# A helical minibinder against bacterial glutamyl-tRNA amidotransferase

The starting design was an 83-residue minibinder modelled against a largely helical surface of a bacterial glutamyl-tRNA amidotransferase. All structures and effects on binding described here were predicted by computer, and none was measured in a laboratory.

Target sequence: MLVSDKLVQDMQNALRAGDKLRLGVIRLLRAQLKNATIQRGRELTEDEVLSVLSSAVKMRKEAIEKYRDGHRQDLVEKEQAELDIIRDYLPEPLSGEEVAHIIDKAVLELGATGLGDLGIVMKQIMPQVRGRVEGGVVNKLVREKLQDL

Starting design: SLSPLEKLMIEVYKVKGKGLAMSKSEAKQLAMVARKALSEEEFKKLEELGREGLKSPDKALDFMDALRKAEEKYLEQEAAAEQ

A model of the two together, with the target as the first chain:
Amino acid sequence: MLVSDKLVQDMQNALRAGDKLRLGVIRLLRAQLKNATIQRGRELTEDEVLSVLSSAVKMRKEAIEKYRDGHRQDLVEKEQAELDIIRDYLPEPLSGEEVAHIIDKAVLELGATGLGDLGIVMKQIMPQVRGRVEGGVVNKLVREKLQDL
Amino acid sequence: SLSPLEKLMIEVYKVKGKGLAMSKSEAKQLAMVARKALSEEEFKKLEELGREGLKSPDKALDFMDALRKAEEKYLEQEAAAEQ
């Protein structure tokens, strides 16, 4: 099932259940996807949908960090509750071991030999890791792997 | 170019040492949302809170919350209009 179809179904369910928090989050995500569709002038790919959702998660993580540093637990709790709902639409997170395995496999399959191959390794693994681990973490791990060759 | 509110958003959301927390595109979208959801008077108060947020960490958090509330107000208006 596409994420956009799941959002519509879950919106109807949240409305019937009177789940105002979930309904508000889903309306936000659908509005952000609608705006992204308008800007592109075409339907979004599933990867583009996941990118929009990942950006929504990023914004809430940054807000939580600032609210926590400012001792505003009330705002932390609000943002965390919304973050948890958004994460239900992203794939299951990868463990460090799973990420390492994906990287090792791609390096072997591509015959990668050094940092000059960073781009092609990243391109190969992104479909497997998008939305399941932070892109900066993946980039660092790939760089470390390629430097150890 | 960025409006005053858009610049305030980017600066307030910035996390030292981590790069940009909000893109220019995200700031433009949220500023448009705030302008549609808020009265002229409410919008001016939001901008003043953002300016205060540049100087006061606690006011910065209040500005972030006010932007969130403006977004919620907008989405409630859009939901009502769809009926």
């Amino acid at each position: 099932m596409l994420v956009s179809d799941k959002l519509v179904q879950d919106m109807q369910n949240a409305l019937r259940a009177g789940d105002k928090l979930r309904l508000g989050v889903i309306r936000l995500l659908r509005a952000q996807l609608k705006n992204a569709t308008i800007q592109r002038g075409r339907e979004l790919t599933e990867d583009e949908v996941l990118s929009v959702l990942s950006s929504a998660v990023k914004m809430r993580k940054e807000a939580i960090e600032k609210y926590r540093d400012g001792h505003r637990q009330d705002l932390v709790e609000k943002e965390q509750a919304e973050l948890d709902i958004i994460r239900d639409y992203l794939p299951e997170p990868l463990s460090g071991e799973e990420v390492a395995h994906i990287i090792d496999k791609a390096v072997l399959e591509l015959g990668a030999t050094g940092l000059g191959d960073l781009g092609i390794v990243m391109k190969q693994i992104m479909p497997q890791v998008r939305g399941r681990v932070e892109g900066g973490v993946v980039n660092k791990l790939v760089r470390e792997k390629l430097q150890d060759l | 170019s960025l409006s005053p509110l858009e610049k305030l958003m980017i600066e307030v959301y910035k996390v030292k040492g981590k790069g940009l927390a909000m893109s220019k595109s995200e700031a433009k979208q949220l500023a448009m949302v705030a302008r549609k959801a808020l009265s002229e008077e409410e919008f001016k108060k939001l901008e003043e809170l953002g300016r205060e947020g540049l100087k006061s960490p606690d006011k910065a958090l209040d500005f972030m919350d006010a932007l969130r509330k403006a977004e919620e107000k907008y989405l409630e208006q859009e939901a009502a209009a769809e009926q």

The binder's fourth helix made most of the contact. Its L61, M64 and D65 lay against target residues A63, K66, Y67, G70 and L75, while its E71, L75 and A79 covered the target's R27 and L28. Salt bridges joined binder D62 to target R72, binder R68 to target E79 and E82, and binder E72 to target K78. The binder's first two helices and the loop between them reached the target's M59, E65 and K66.

Each design was made from, and compared with, the best one so far, called the template.

## V12E and R68M

Under V12E and R68M, predicted binding to the target was worse. Binder V12 had made a backbone hydrogen bond with target K66, and binder R68 had paired with target E79 and E82. The mutant could not be placed reliably, so its contacts were unknown. Methionine cannot form those salt bridges, which was a plausible cost, although V12E may have contributed.

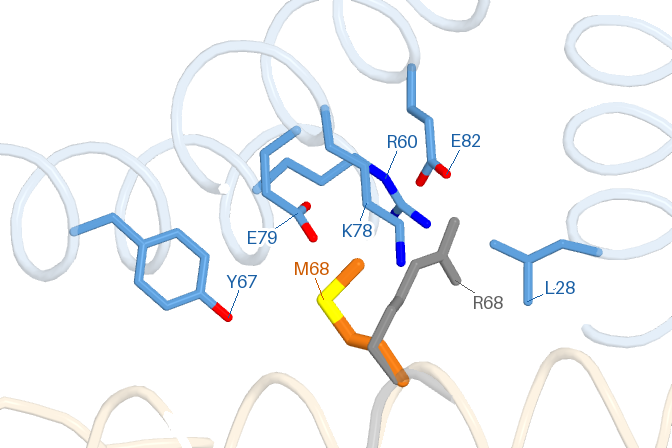
R68M laid onto the template's pose near target R60, K78, E79 and E82, with the old side chain gray, the new one orange and target residues blue. Here and below, any dashes link polar atoms that lie close in one sampled model; the description keeps to bonds found in a majority of the models.

## R68W

With R68W, the modelled complex seemed more loosely bound, and no dependable pose emerged. Changed alone, this fourth-helix position clearly mattered. The arginine sat near the target's positive R60 and K78, but its pairing with the two glutamates apparently outweighed any repulsion, and a bulky neutral ring could not replace it.

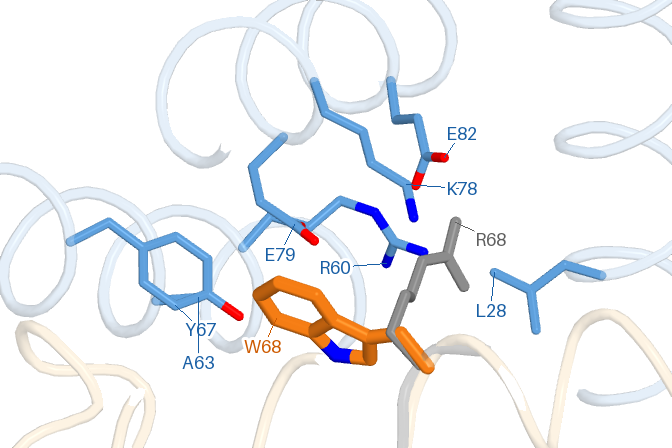
R68W laid onto the template's pose among target R60, Y67, K78, E79 and E82.

## M22W and L75D

For M22W and L75D, the predicted outcome was a large loss of affinity. Binder M22, in the loop, had rested on target M59, and binder L75 on target L28. The new arrangement was uncertain. A carboxylate is costly to bury against leucine, and tryptophan might have crowded the loop, so either mutation could have been responsible.

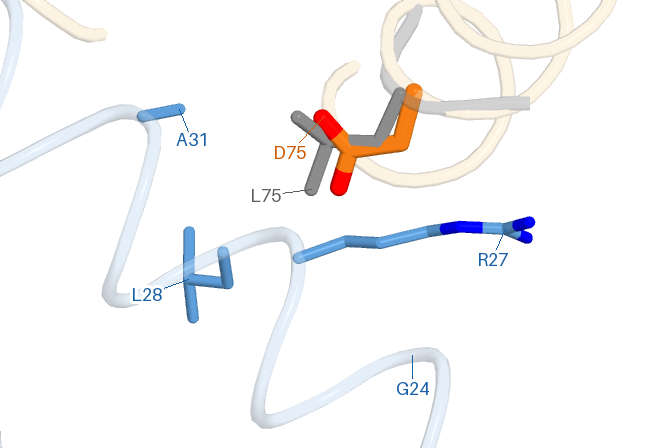
L75D laid onto the template's pose beside target R27, L28 and A31.

## R68Q and E71L

Under R68Q and E71L, computed binding was much worse, with no trustworthy pose. Leucine might have suited target L28, which binder E71 had touched, but glutamine removed the charge facing target E79 and E82. The result fitted a need for arginine at binder position 68, without separating the two mutations.

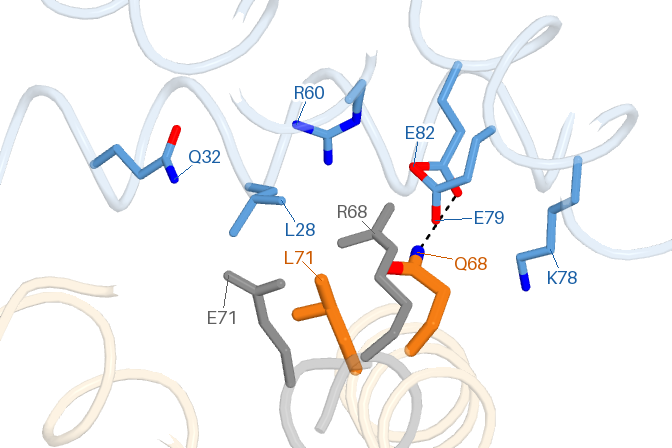
R68Q and E71L with target L28, Q32, E79 and E82.

## K14H

With K14H, the predicted complex seemed about as tightly bound. Binder K14, in the first helix, had formed a backbone hydrogen bond with target K66, whereas histidine made no consistent contact. That bond appeared dispensable, and the template was left unchanged.

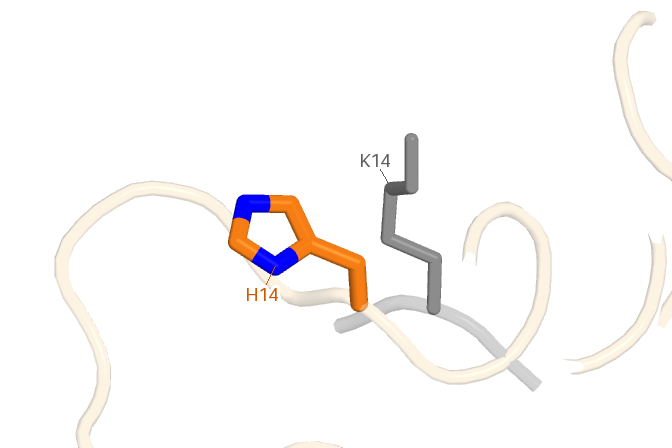
K14H, with no target residue close enough to be drawn.

## A21V and E72F

The prediction for A21V and E72F was a loss of affinity. Binder A21 had only grazed target K58 and E62, while binder E72 had paired with target K78 despite lying near target E82. Phenylalanine would remove both the attraction and the repulsion. The salt bridge may have counted for more, but the mutant's placement was unreliable and the valine's share unknown.

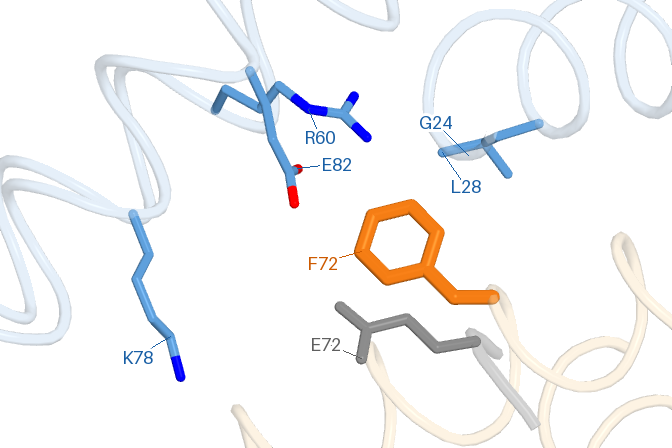
E72F with target L28, R60, K78 and E82.

## K18H

Under K18H, binding was predicted to be worse, and the binder found no convincing position. Its loop residue K18 had formed a salt bridge with target E65. Histidine is shorter and mostly uncharged at neutral pH, so it probably could not maintain that link.

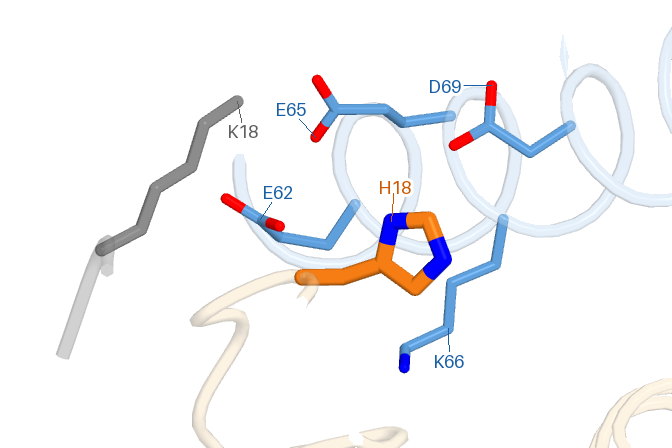
K18H laid onto the template's pose near target E62, E65, K66 and D69.

## A21K

With A21K, the computed complex seemed more loosely bound. The binder's alanine had sat at the edge of contact with target K58 and E62. A long, positive side chain might have crowded this spot or repelled the target's lysine, though no reliable pose showed either. The starting design remained the template.

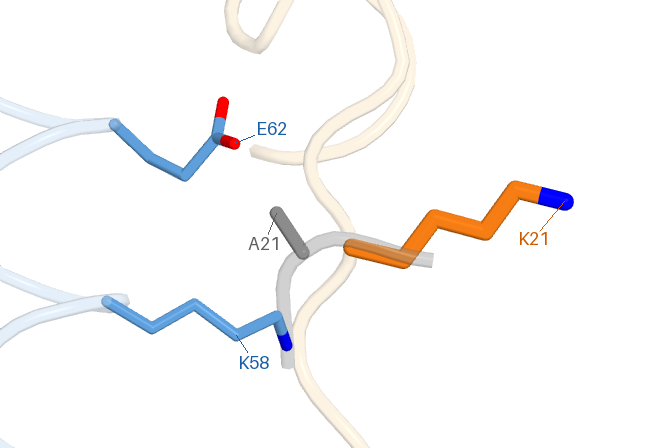
A21K laid onto the template's pose beside target K58 and E62.

## L20W and L61A

For L20W and L61A, the predicted outcome was a large gain of affinity. In the binder's loop, L20 had scarcely reached target K58, but tryptophan lay against it, as a broad ring can along a lysine's hydrocarbon stem. Binder L61 had touched target K66, Y67 and G70, of which alanine kept only Y67, and binder P57 now met target D69.

The smaller side chain may have let the fourth helix settle while the larger one filled a gap. Neither could be credited alone, and both entered the template.

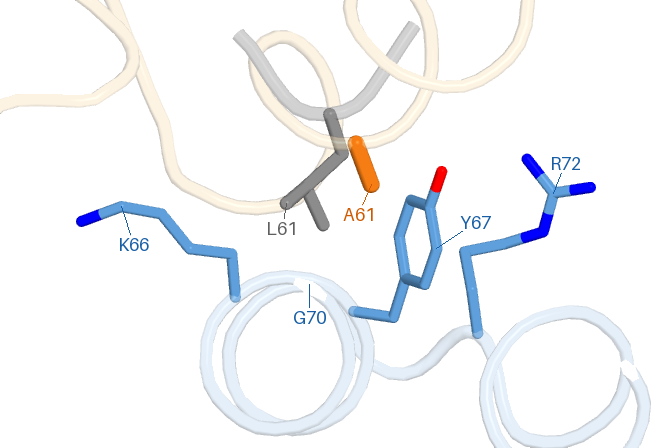
L61A with target K66, Y67, G70 and R72.

## A21N and D58E

Under A21N and D58E, predicted binding was better. Binder position 21 had no persistent target contact before or after. Binder D58 had only brushed G70 in a target loop, whereas glutamate rested on it and hydrogen-bonded to the neighbouring H71. The reach of an extra methylene was the likelier explanation, although an indirect effect of the asparagine remained possible. Both mutations were carried forward.

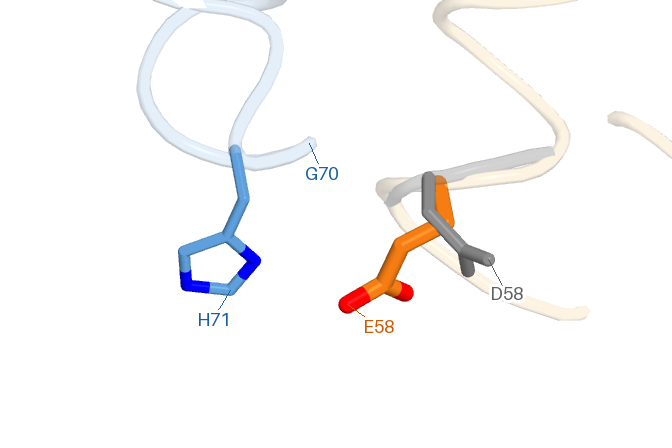
D58E beside target G70 and H71.

## D65A

With D65A, the modelled complex seemed less tightly bound. Binder D65 had lain against target L75, and alanine exchanged that contact for a backbone hydrogen bond with target Y67. Binder E58 also lost its bond to target H71. New links from binder N21 and E26 to target K58 evidently did not compensate, suggesting that the aspartate helped seat this part of the fourth helix.

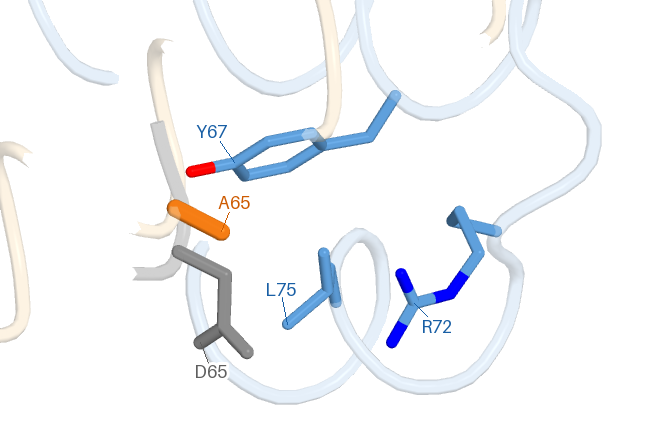
D65A with target Y67, R72 and L75.

## K18R and M64F

The prediction for K18R and M64F was a large loss of affinity. Arginine preserved the binder loop's packing and salt bridge with target E65. Binder M64 had fitted against target A63, K66 and Y67; phenylalanine lost A63, though it added a backbone hydrogen bond with Y67. Links from binder V15 to target E62 and binder E58 to target H71 also disappeared, despite gains elsewhere. A rigid ring replacing a flexible chain was the more likely cause, but it was not tested alone.

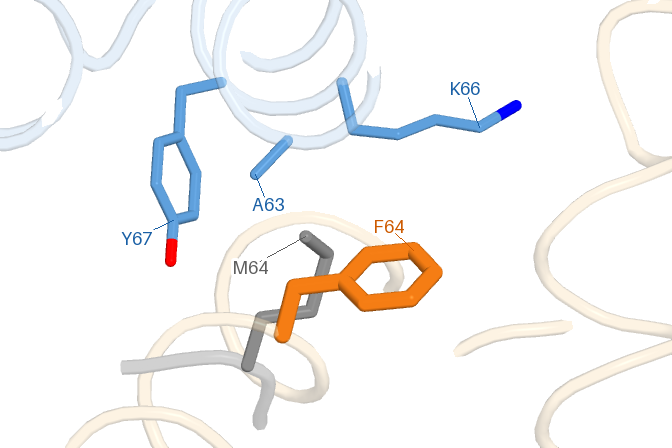
M64F against target A63, K66 and Y67.

## S25Q and D65S

Under S25Q and D65S, computed binding was worse. In the binder's second helix, glutamine turned a marginal contact with target Q39 into a hydrogen bond. Serine at binder position 65, however, only skimmed target Y67 and L75. As with alanine, shortening the aspartate reduced contact with the target's leucine, which may have outweighed the new bond.

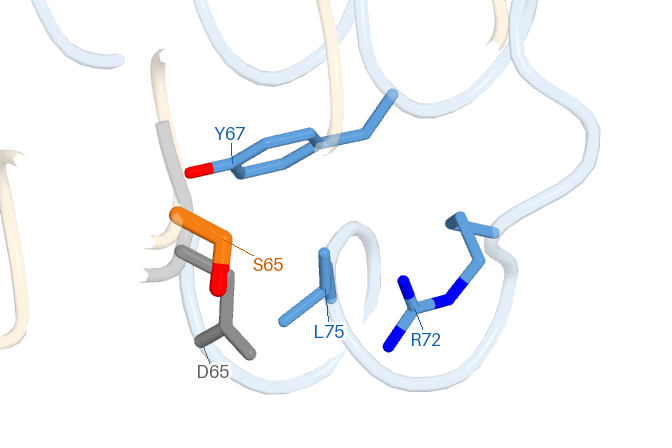
D65S near target Y67, R72 and L75.

## L75A

With L75A, the predicted complex seemed more tightly bound. The binder's leucine had touched target L28, while alanine lay against both R27 and L28. Binder E71 left target L28, but binder M22 met target M59, binder E26 paired with target K58, and binder D65 gained a backbone hydrogen bond with target Y67. A small nonpolar side chain probably allowed a closer fit without the charge that aspartate had brought here. This design became the template.

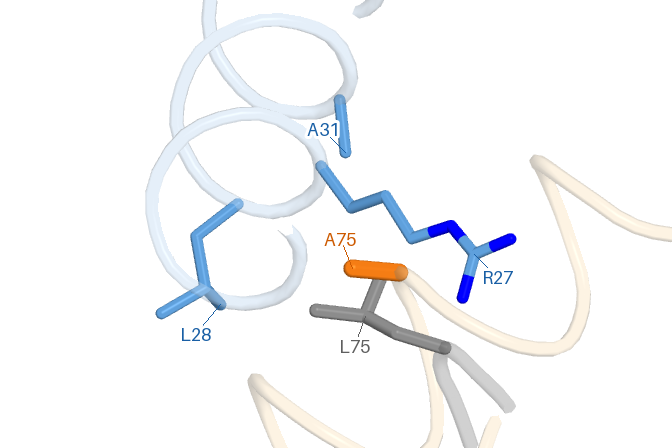
L75A against target R27, L28 and A31.

## E26Q

For E26Q, the predicted outcome was essentially no change in affinity. Binder E26, in the second helix, had a hydrogen bond to target S55 and a salt bridge with target K58, whereas glutamine hardly reached target S55 and M59. Other contacts also lapsed, including binder M22 with target M59 and binder E71 with target Q32. The contacts did not explain this tolerance. The template kept its glutamate.

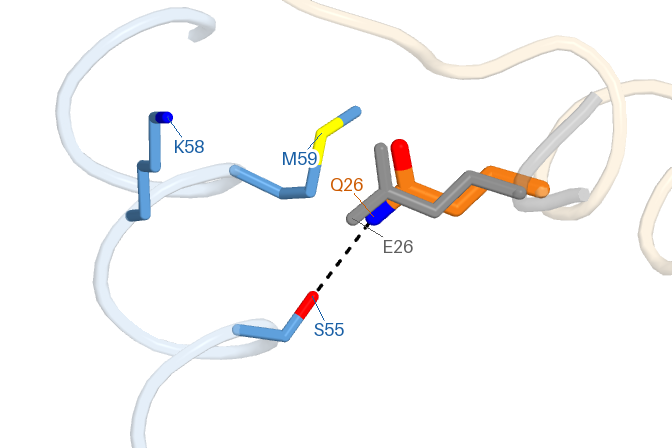
E26Q with target S55, K58 and M59.

## K16D and A61E

Under K16D and A61E, binding was predicted to be much worse. Binder loop position 16 had no stable target contact in either form. At binder position 61, glutamate lay against target K66 instead of Y67, and the pose shifted. Binder Y13 moved from target M59 to E62, and binder V12 lost its backbone hydrogen bond with target K66. The larger, charged residue probably disturbed the close fit that alanine allowed, although the charge reversal in the loop could also have mattered.

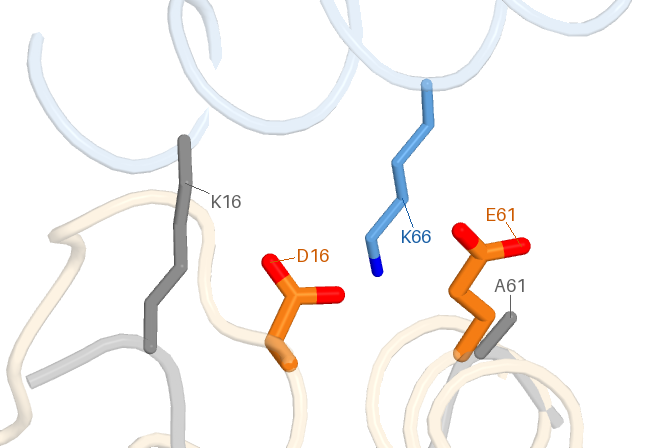
A61E and K16D, with the old binder laid onto the new pose and target K66 drawn.

## Q29K and A75L

With Q29K and A75L, the modelled complex seemed more loosely bound. Binder Q29, in the second helix, had hydrogen-bonded to target Q39, which lysine only grazed. The restored leucine kept target L28 but lost R27. Binder E71 returned to target L28, while binder Y13 and M22 left target M59 and binder E26 lost its bond to target S55. This partial reversal of the L75A contacts supported a preference for alanine, though Q29K may have added to the loss. Neither mutation was kept.

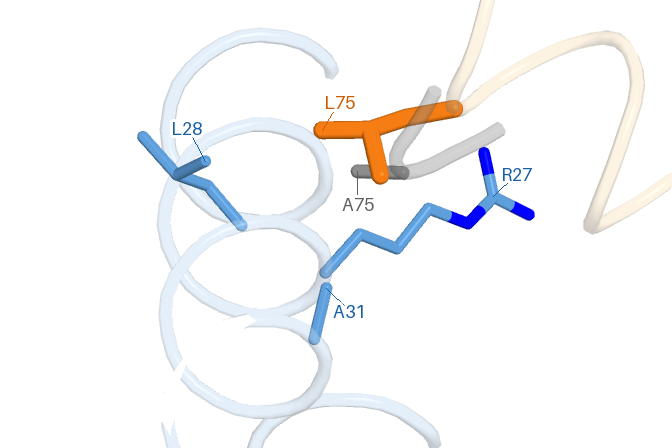
A75L beside target R27, L28 and A31.

## The best design and what the target favored

The best design overall carried L20W, A21N, D58E, L61A and L75A. It was predicted to bind far better than the starting design, and its interface was modelled with confidence.

Final design: SLSPLEKLMIEVYKVKGKGWNMSKSEAKQLAMVARKALSEEEFKKLEELGREGLKSPEKAADFMDALRKAEEKYAEQEAAAEQ

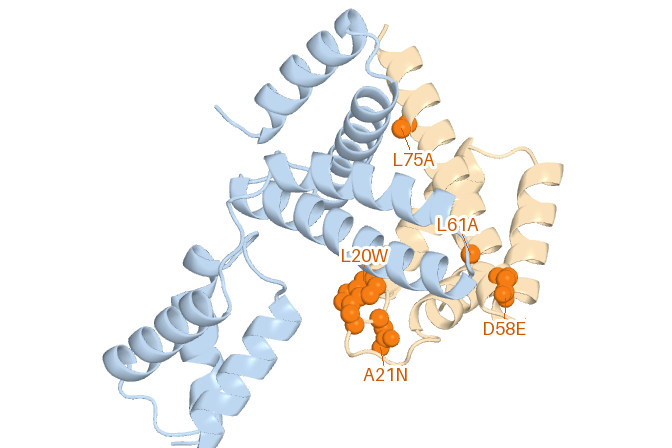
The whole final complex, with the target pale blue, the binder pale orange and side chains that differ from the start as orange spheres.

The predictions favored a binder whose fourth helix carried the interface, with small side chains facing two target patches: alanine at position 61 against target Y67, and alanine at 75 against target R27 and L28. Only the latter was tested alone. Between them, the preferred binder residues were a flexible methionine at 64, aspartate at 65 against target L75, and arginine at 68 facing target E79 and E82. Glutamates at binder positions 58 and 72 reached target H71 and K78, although their support came from paired mutations.

In the binder's loop, the predictions favored a long, positive side chain at 18 for target E65 and, in company with L61A, tryptophan at 20 against target K58. Binder positions 14 and 26 tolerated the substitutions tried. The changes predicted to be best avoided were neutral replacements at 68, shorter side chains at 65, histidine at 18, lysine at 21 and leucine at 75, along with, less certainly, an aromatic ring at 64 and acidic residues at 61 or 75.